# Antibody Design Against a Myxococcota Cytochrome c

The target is cytochrome c from Myxococcota, possibly one domain of it: MTKPVPWIFLLALSTFACSASTSSRVSTINGLKGDATAGKSVYTSNCASCHGSDAKSGSARESLPSKSASTAYAQIIDGKGSMPSFDNLSDQDIANVWAYVQSLK
The starting antibody, with heavy and light variable domains each numbered sequentially from the first residue: VH: EVKLVESGGGLVKPGGSLKLSCAASGFTVSKVAMSWVRQSPEKRLEWVAEVKYHKGKIYYPDTVTGRFTISRDNAKNILYLEMSSLRSEDTAMYYCTRDPGDGGSISVFLYWGQGTLVTVSA VL: DILLTQSPASLSASVGETVTITCRASENVDRDFAWYQQKQGKSPQLLVYNADRLEEGVPSRFSGSGSDTQFSLKINTLQPEDFGTYYCQHDVTNPWTFGGGTKLEIK

Modelled complex:
């Protein structure tokens, strides 16, 4: 008559979600449908002071509507030059703000 | 006048370490994006470290990740590059650089120091 | 990483000639593109940003063009001070990368 020896290891798995890489986030955002109406408030709060209300004539030295979507997502996440990183915006917020920018064409 | 002066280069054996300094004047190092760019003996340019303006986010290419560390001393207005596990392919002139810092969303290397030479040789 | 293939690697020309240097990107970089000049014994100097915008103080005989994956730097009516090495660079996302350089020599 054999008794199994129970060894119970309680694994308290504290999974710290690593931040997704920029390229992984860009891939995810490319699959989302942007809502330009929701994007307007994100743009006004985060982008308009440097890029202008038209996304073309601000002090940031560039016209946003002509950029490729994947480039724009990566630059929003990472920042570039004097542009801050907005990696704290959700993937859906980034898709939404880009849809808004595209509506300004 | 923006001025960048690198120091701390020298001859080091493979596997060794060096710490480079860049003394900055005419601007505040914490208010701009700053980088280290190196130029090999073959005259190839490679960006090797960046500290961005906002939140001080730090980026490296794969060639140096885990071996190089960029940092700032804001009180002294100095940018550093700590290099470890040095290899012969790290032999280069190392330049301290700064972006335009004028509100633009461009990452170009507008201001350059004179460079400091690092030679990695057995 | 985005590879920038710069050509030619070297070029000989006479004062007064017009030359064109090209750079091809392995991926779309939109117009996030720059050109630098390096004179012998000096650090590089920015010439062009955003593909076709001249940096302050750069002579108008320099012009940049291109978008996406194909870019050119044109130097009209070469002057003696234009000889040196020219580099392209993209600034679309990290890592920032440079072309291999074009050495422009006096003929």
């Amino acid at each position: 008559m054999t008794k199994p020896v129970p060894w119970i290891f309680l694994l308290a798995l504290s999974t710290f979600a690593c931040s997704a890489s920029t390229s992984s986030r860009v891939s995810t955002i490319n699959g989302l449908k942007g809502d330009a109406t929701a994007g307007k408030s994100v743009y006004t709060s985060n982008c308009a002071s440097c890029h202008g209300s038209d996304a073309k004539s601000g002090s940031a030295r560039e016209s946003l509507p002509s950029k490729s979507a994947s480039t724009a997502y990566a630059q929003i996440i990472d920042g570039k030059g004097s542009m801050p990183s907005f990696d704290n915006l959700s993937d859906q917020d980034i898709a939404n703000v880009w849809a808004y920018v595209q509506s300004l064409k | 006048e923006v001025k960048l002066v690198e120091s701390g280069g020298g001859l080091v054996k493979p596997g060794g370490s060096l710490k480079l300094s860049c003394a900055a004047s005419g601007f505040t190092v914490s208010k701009v994006a700053m980088s280290w760019v190196r130029q090999s003996p073959e005259k190839r340019l490679e960006w090797v470290a960046e500290v961005k303006y906002h939140k001080g986010k730090i980026y490296y290419p794969d060639t140096v990740t885990g071996r190089f560390t960029i940092s700032r001393d804001n009180a002294k207005n100095i940018l550093y590059l700590e290099m470890s596990s040095l290899r012969s392919e790290d032999t280069a002139m190392y330049y301290c650089t700064r972006d335009p810092g004028d509100g633009g969303s461009i990452s170009v290397f507008l201001y350059w120091g004179q460079g400091t030479l690092v030679t990695v040789s057995a | 990483d985005i590879l920038l293939t710069q050509s030619p690697a070297s070029l000989s020309a006479s004062v007064g000639e017009t030359v064109t240097i090209t750079c091809r990107a392995s991926e779309n970089v939109d117009r996030d593109f720059a050109w630098y000049q390096q004179k012998q014994g000096k650090s590089p100097q920015l010439l062009v940003y955003n593909a076709d915008r001249l940096e302050e103080g750069v002579p108008s005989r320099f012009s940049g063009s291109g978008s996406d994956t194909q870019f050119s730097l044109k130097i009209n009516t070469l002057q003696p001070e234009d000889f040196g090495t020219y580099y392209c660079q993209h600034d679309v996302t990290n890592p920032w990368t440079f072309g291999g350089g074009t050495k422009l020599e006096i003929k």

Nothing described here has been made or tested in a laboratory; the structures and the binding effects alike are computed predictions.

Candidate 1 carries heavy H54Y/light D30L, and its predicted affinity falls relative to the starting design, which remains the current lead. In the lead, heavy His54 in CDR-H2 rests against target Pro84. Light Asp30 in CDR-L1 hydrogen-bonds to target Ser68 and Thr71. The model of the variant is too uncertain to show replacement contacts. Leucine's side chain cannot hydrogen-bond, which may explain part of the loss.

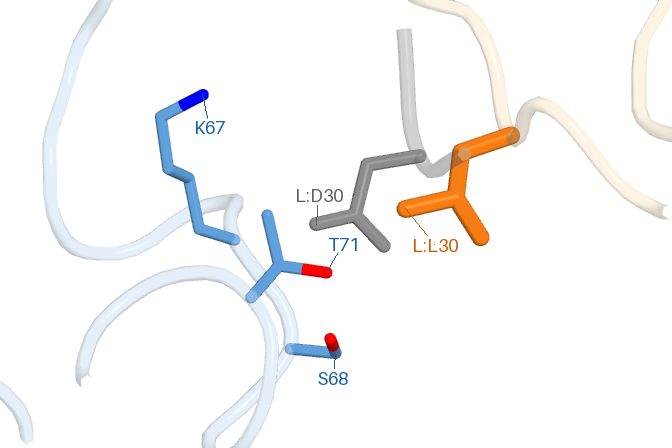
Light D30L near target Lys67, Ser68 and Thr71, with the old side chain in gray, the new one in orange and target residues in blue. Only one of the repeated predictions is pictured each time, with dashes for its possible hydrogen bonds; the description keeps to bonds found in a majority of the models.

Candidate 2 combines light V92Y/light T93I, both in CDR-L3. It underperforms the current lead in silico, so the lead stands. Light Val92 sits against target Thr71 and uses its backbone to hydrogen-bond to Gln75, while light Thr93 touches Ala74. The variant's new contacts cannot be read with confidence. Both replacements are larger, tyrosine much more so, and may crowd a surface that suited smaller side chains.

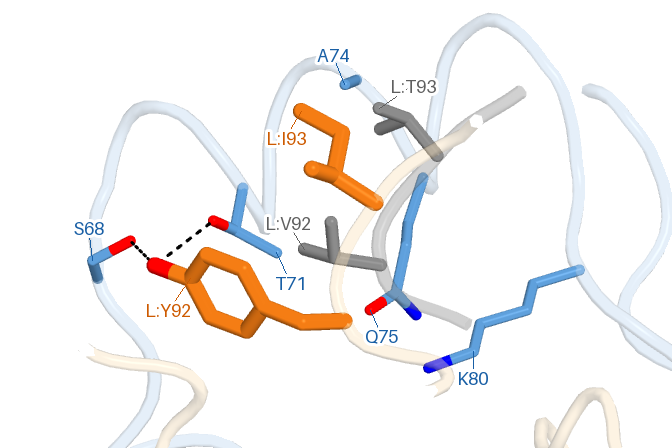
Light V92Y and light T93I beside target Ser68, Thr71, Ala74, Gln75 and Lys80.

Candidate 3 pairs heavy S105K, in CDR-H3, with light D32Q, in CDR-L1. Predicted affinity falls sharply, and the lead is unchanged. Heavy Ser105 hydrogen-bonds to target Ala60 and Glu62 and lies against Met83. Light Asp32 forms salt bridges with target Lys67 and Lys80 and a hydrogen bond to Gln75, despite the like charge of nearby Glu62. The variant's own pose is unreliable, but neutral glutamine cannot form those salt bridges, a likely contributor.

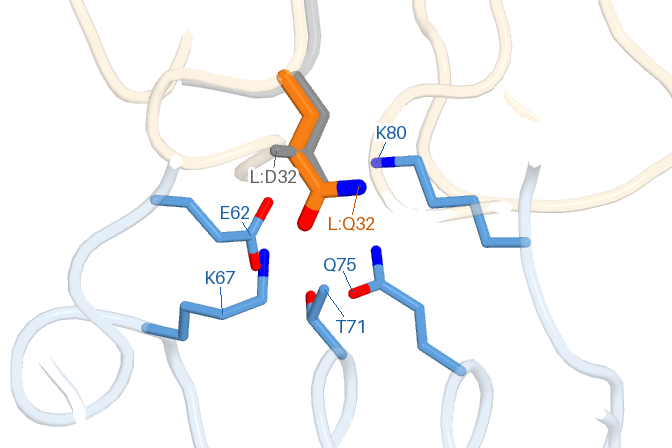
Light D32Q, laid onto the earlier design's pose, near target Glu62, Lys67, Thr71, Gln75 and Lys80.

Candidate 4 introduces light Y49N, in the framework, and light W96L, in CDR-L3. In silico it does worse than the current lead, which is kept. Light Tyr49 both hydrogen-bonds to target Arg61 and lies against it; light Trp96 makes only slight contact with Lys80. No dependable view of the new contacts is available. Asparagine lacks tyrosine's aromatic ring, so weaker cover over Arg61 is a plausible reason.

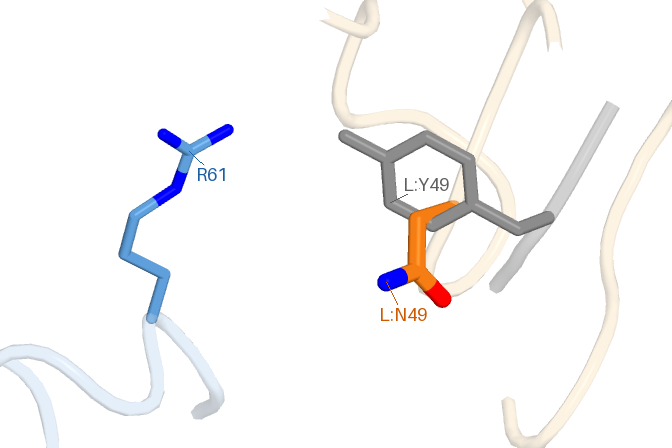
Light Y49N facing target Arg61.

Candidate 5 joins heavy K52R, in CDR-H2, to light D32E. It outperforms the current lead in silico and becomes the new lead. Heavy Lys52 hydrogen-bonds to the backbone of target Gly79; Arg52 reaches the backbones of both Asp78 and Gly79. Light Glu32 keeps the salt bridges to Lys67 and Lys80 but loses the Gln75 hydrogen bond. Elsewhere, heavy Asp99 gains hydrogen bonds to Ser82, while heavy Lys57 and Tyr59 lose contacts. Arginine's larger, multiply hydrogen-bonding head group may help, though the pair was not separated.

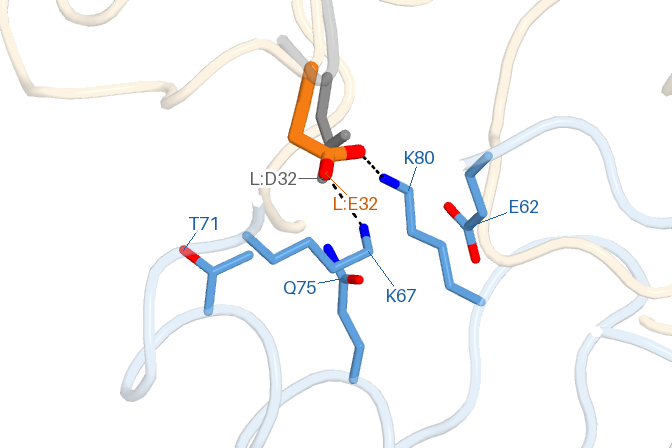
Light D32E among target Glu62, Lys67, Thr71, Gln75 and Lys80.

Candidate 6 tests heavy L110K, in CDR-H3, with light Y49R. Its predicted affinity drops by a large margin, and the lead stays put. Before the change, heavy Leu110 just grazes target Arg61, and light Tyr49 lies against the same residue. The modelled variant gives no trustworthy contacts. Both mutations bring positive charge towards a positively charged arginine, so repulsion is a reasonable inference.

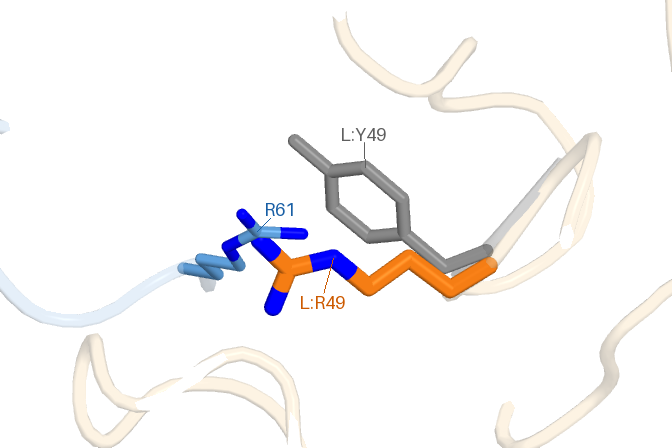
Light Y49R, laid onto the earlier design's pose, near target Arg61.

Candidate 7 makes heavy R52K/heavy D102V, returning position 52 to lysine and altering CDR-H3. It underperforms the current lead in silico and is not carried forward. Lys52 keeps the hydrogen bond to the backbone of target Gly79 but loses the one to Asp78. Heavy Asp102 had a salt bridge with Arg61 and contact with Ala60; Val102 only brushes Ser82. Heavy Lys57 recovers its contacts with Ser85. Uncharged valine cannot replace the salt bridge, which probably matters, but the lysine change may contribute too.

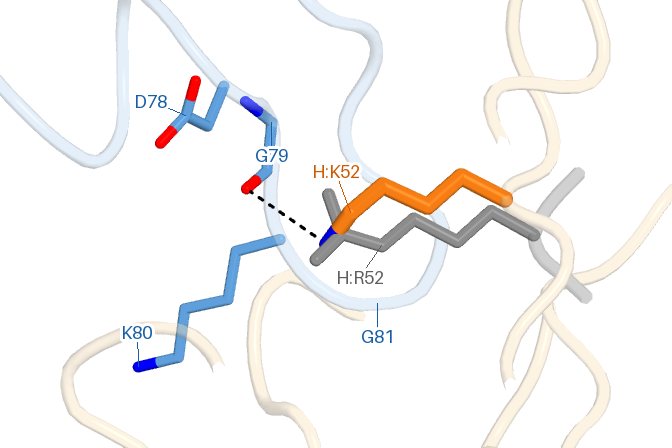
Heavy R52K near target Asp78, Gly79, Lys80 and Gly81.

Candidate 8 brings together heavy D102E/heavy G104S, both in CDR-H3. Predicted affinity rises, and this candidate becomes the current lead. Glu102 gives up Asp102's salt bridge with target Arg61 and makes only slight contact with Ser59 and Ser82. At position 104, the backbone hydrogen bond with Met83 is joined by one with Ser82. Heavy Ser105 regains hydrogen bonds to Ala60 and Glu62. The improvement may reflect a better-placed loop rather than the new glutamate's charge, but the two mutations cannot be credited separately.

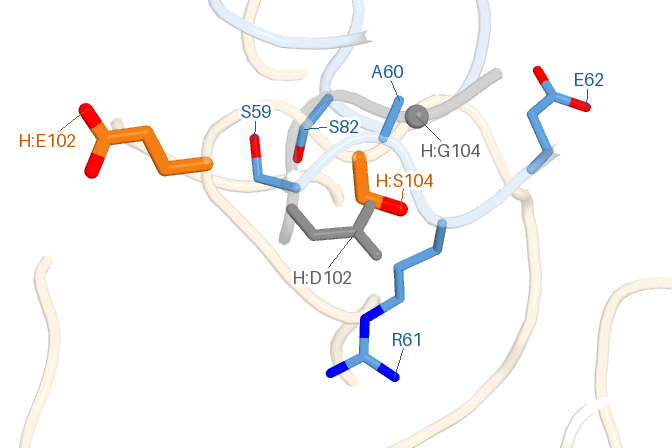
Heavy D102E and heavy G104S near target Ser59, Ala60, Arg61, Glu62 and Ser82.

Candidate 9 places two larger hydrophobic residues in CDR-H3, heavy S104M/heavy S105L. It scores below the current lead in silico, and the lead holds. Met104 retains backbone hydrogen bonding with target Ser82 but loses it with Met83. Leu105 lies against Ala60, Ser82 and Met83, yet the hydrogen bonds Ser105 made to Ala60 and Glu62 disappear. Added greasy contact seemingly does not repay that lost polar bonding.

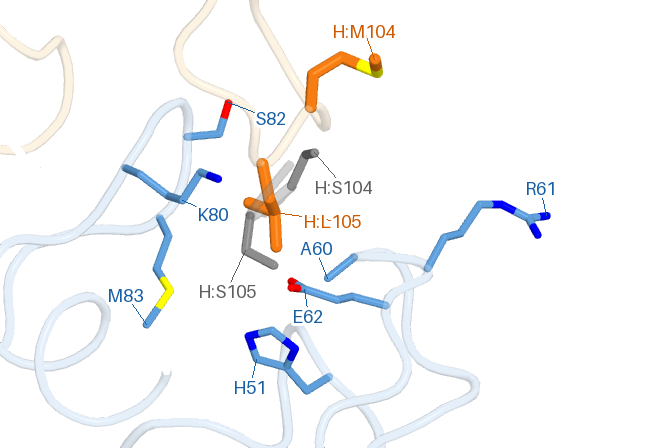
Heavy S104M and heavy S105L near target His51, Ala60, Arg61, Glu62, Lys80, Ser82 and Met83.

Candidate 10 has heavy K55R, in CDR-H2, and heavy S107A, in CDR-H3. It outperforms the current lead in silico and takes its place. Heavy Lys55 is only marginally in contact with target Asp87, whereas Arg55 forms a salt bridge with it. Ala107 settles against Lys80, where Ser107 had made slight contact with Lys80 and Gly81. Light Asn28 also gains a hydrogen bond to Ser68. The new charge pairing is a likely benefit, though the alanine may share in it.

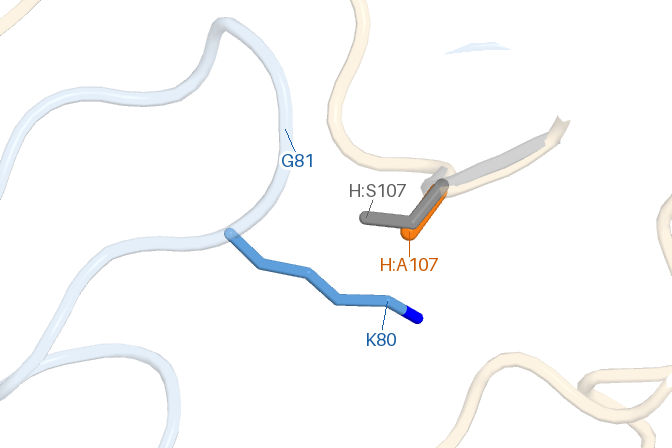
Heavy S107A beside target Lys80 and Gly81.

Candidate 11 contains heavy Y59K, in CDR-H2, and heavy E102N. Predicted affinity falls, leaving the lead as it was. Heavy Tyr59 touches target Asp78 only lightly, and Lys59 has no lasting contact. Asn102 gains a backbone hydrogen bond to Ser59, but light Asn28, Asn50 and Arg53 lose hydrogen bonds to Ser68, Ser63 and Lys56. Those light-chain losses may account for the result; the contacts do not show how the heavy-chain mutations cause them.

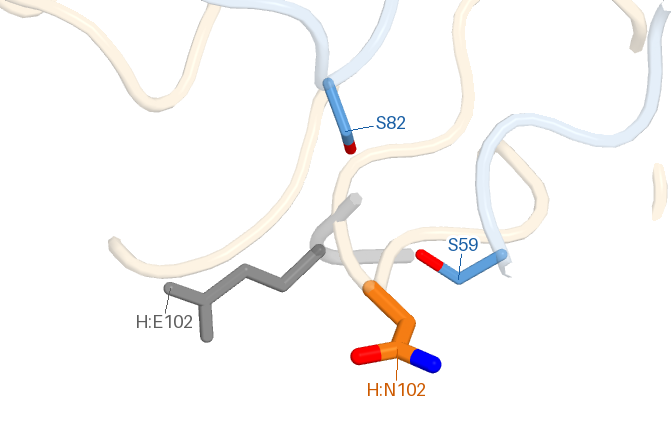
Heavy E102N near target Ser59 and Ser82.

Candidate 12 changes light Y49E and light R53N, the latter in CDR-L2. It falls far short of the current lead in silico, so the lead remains. Glu49 exchanges tyrosine's contact with target Arg61 for a salt bridge. Arg53 had hydrogen-bonded to the backbone of Lys56 and lain against Glu62; Asn53 holds no steady contact. The shorter, uncharged asparagine may cost more than the new salt bridge returns.

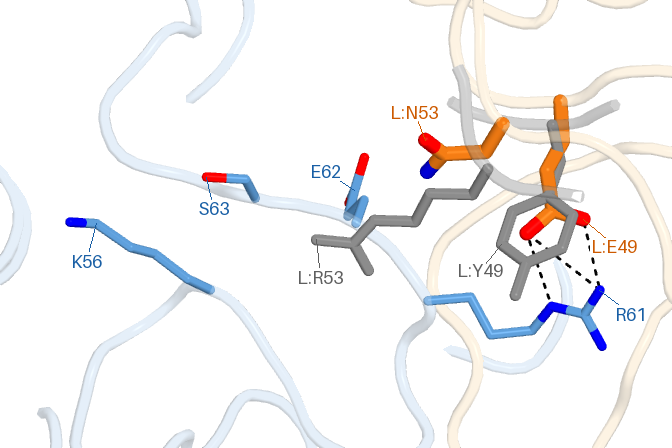
Light Y49E and light R53N near target Lys56, Arg61, Glu62 and Ser63.

Candidate 13 includes heavy S104N and light D30E. Its predicted affinity falls steeply, and the lead is retained. Asn104 gains a hydrogen bond to target Arg61 but loses the backbone bond with Ser82. Glu30 keeps its hydrogen bonds to Ser68 and adds one to Thr71, while contact with Lys67 goes. Light Asn28 also loses Ser68. With gains and losses this mixed, the contacts do not explain so large a drop.

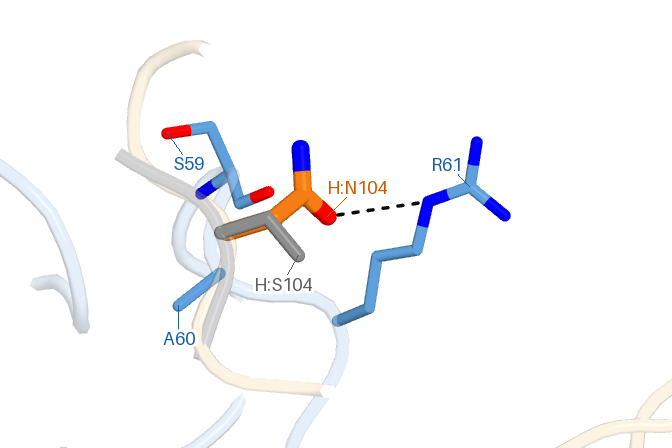
Heavy S104N near target Ser59, Ala60 and Arg61.

Candidate 14 alters CDR-H3 through heavy S105P/heavy A107E. It underperforms the current lead by a wide margin in silico and is set aside. Pro105 touches target His51, Glu62, Lys80 and Met83, but the hydrogen bonds to Ala60 and Glu62 are gone. Glu107 stays against Lys80 and adds a hydrogen bond to the backbone of Gly81. The lost polar bonds may contribute, although the contacts alone do not account for the size of the fall.

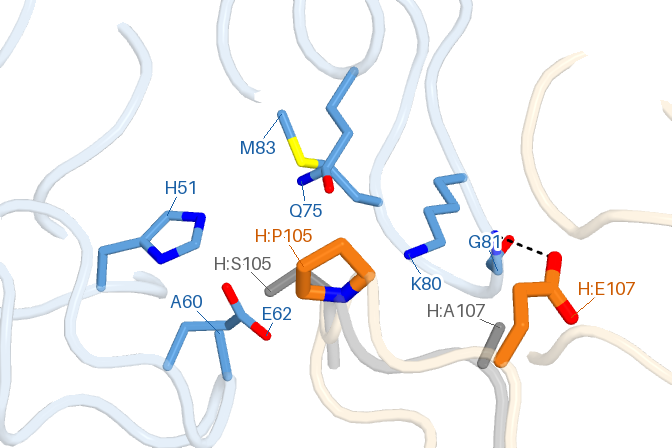
Heavy S105P and heavy A107E near target His51, Ala60, Glu62, Gln75, Lys80, Gly81 and Met83.

Candidate 15 tries heavy S104G/light Y49W. Predicted affinity falls greatly, and the current lead is kept. Gly104 loses the backbone hydrogen bonds with target Ser82 and Met83, merely brushing Ser59 and Ala60. Trp49 still lies against Arg61. In CDR-H2, Arg52 loses its bond to Gly79 and His54 its contacts with Ser85. Glycine's flexibility may let the loop settle differently, but the tryptophan cannot be excluded as a cause.

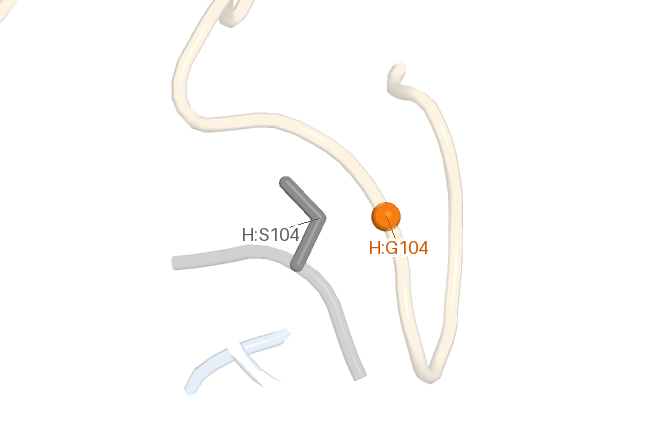
Heavy S104G, with the old binder laid onto the new pose and no target residue close enough to be drawn.

The overall best is candidate 10, with a large predicted gain over the starting design and a moderately confident modelled interface. It carries heavy K52R, K55R, D102E, G104S and S107A, plus light D32E: VH: EVKLVESGGGLVKPGGSLKLSCAASGFTVSKVAMSWVRQSPEKRLEWVAEVRYHRGKIYYPDTVTGRFTISRDNAKNILYLEMSSLRSEDTAMYYCTRDPGEGSSIAVFLYWGQGTLVTVSA VL: DILLTQSPASLSASVGETVTITCRASENVDREFAWYQQKQGKSPQLLVYNADRLEEGVPSRFSGSGSDTQFSLKINTLQPEDFGTYYCQHDVTNPWTFGGGTKLEIK

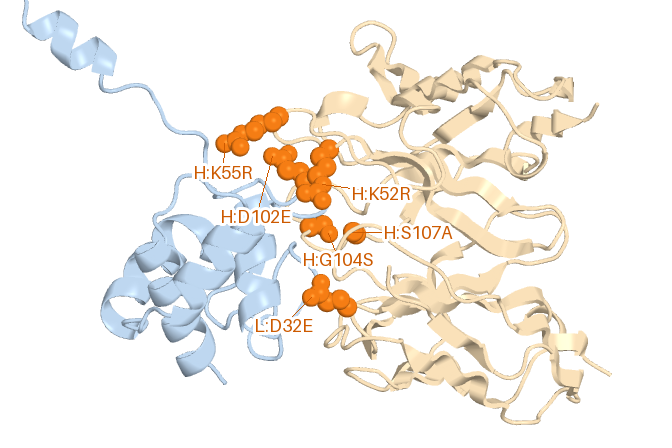
The whole final complex, with the target in pale blue, the binder in pale orange and side chains that differ from the start as orange spheres.

What does this target want from a binder? The predictions favor positive charge in CDR-H2, with heavy Arg52 at the backbones of target Asp78 and Gly79, and Arg55 paired with Asp87. They favor an acid at light position 32, facing Lys67 and Lys80. Light Asp30 is best kept, since both leucine and glutamate came with losses. At light position 49, tyrosine against Arg61 outlasts asparagine, arginine, glutamate and tryptophan, so neither a matching charge nor a larger ring is a safe substitute.

In CDR-H3, small polar serines at heavy 104 and 105 suit the backbone-rich contacts with Ala60, Ser82 and Met83; every replacement tried there in the lead accompanied a predicted loss. Small alanine is favored at heavy 107. Avoid bulk in this loop and at light 92 and 93, and avoid positive charge near Arg61. Because mutations were always tested in pairs, these remain predicted preferences, not isolated effects.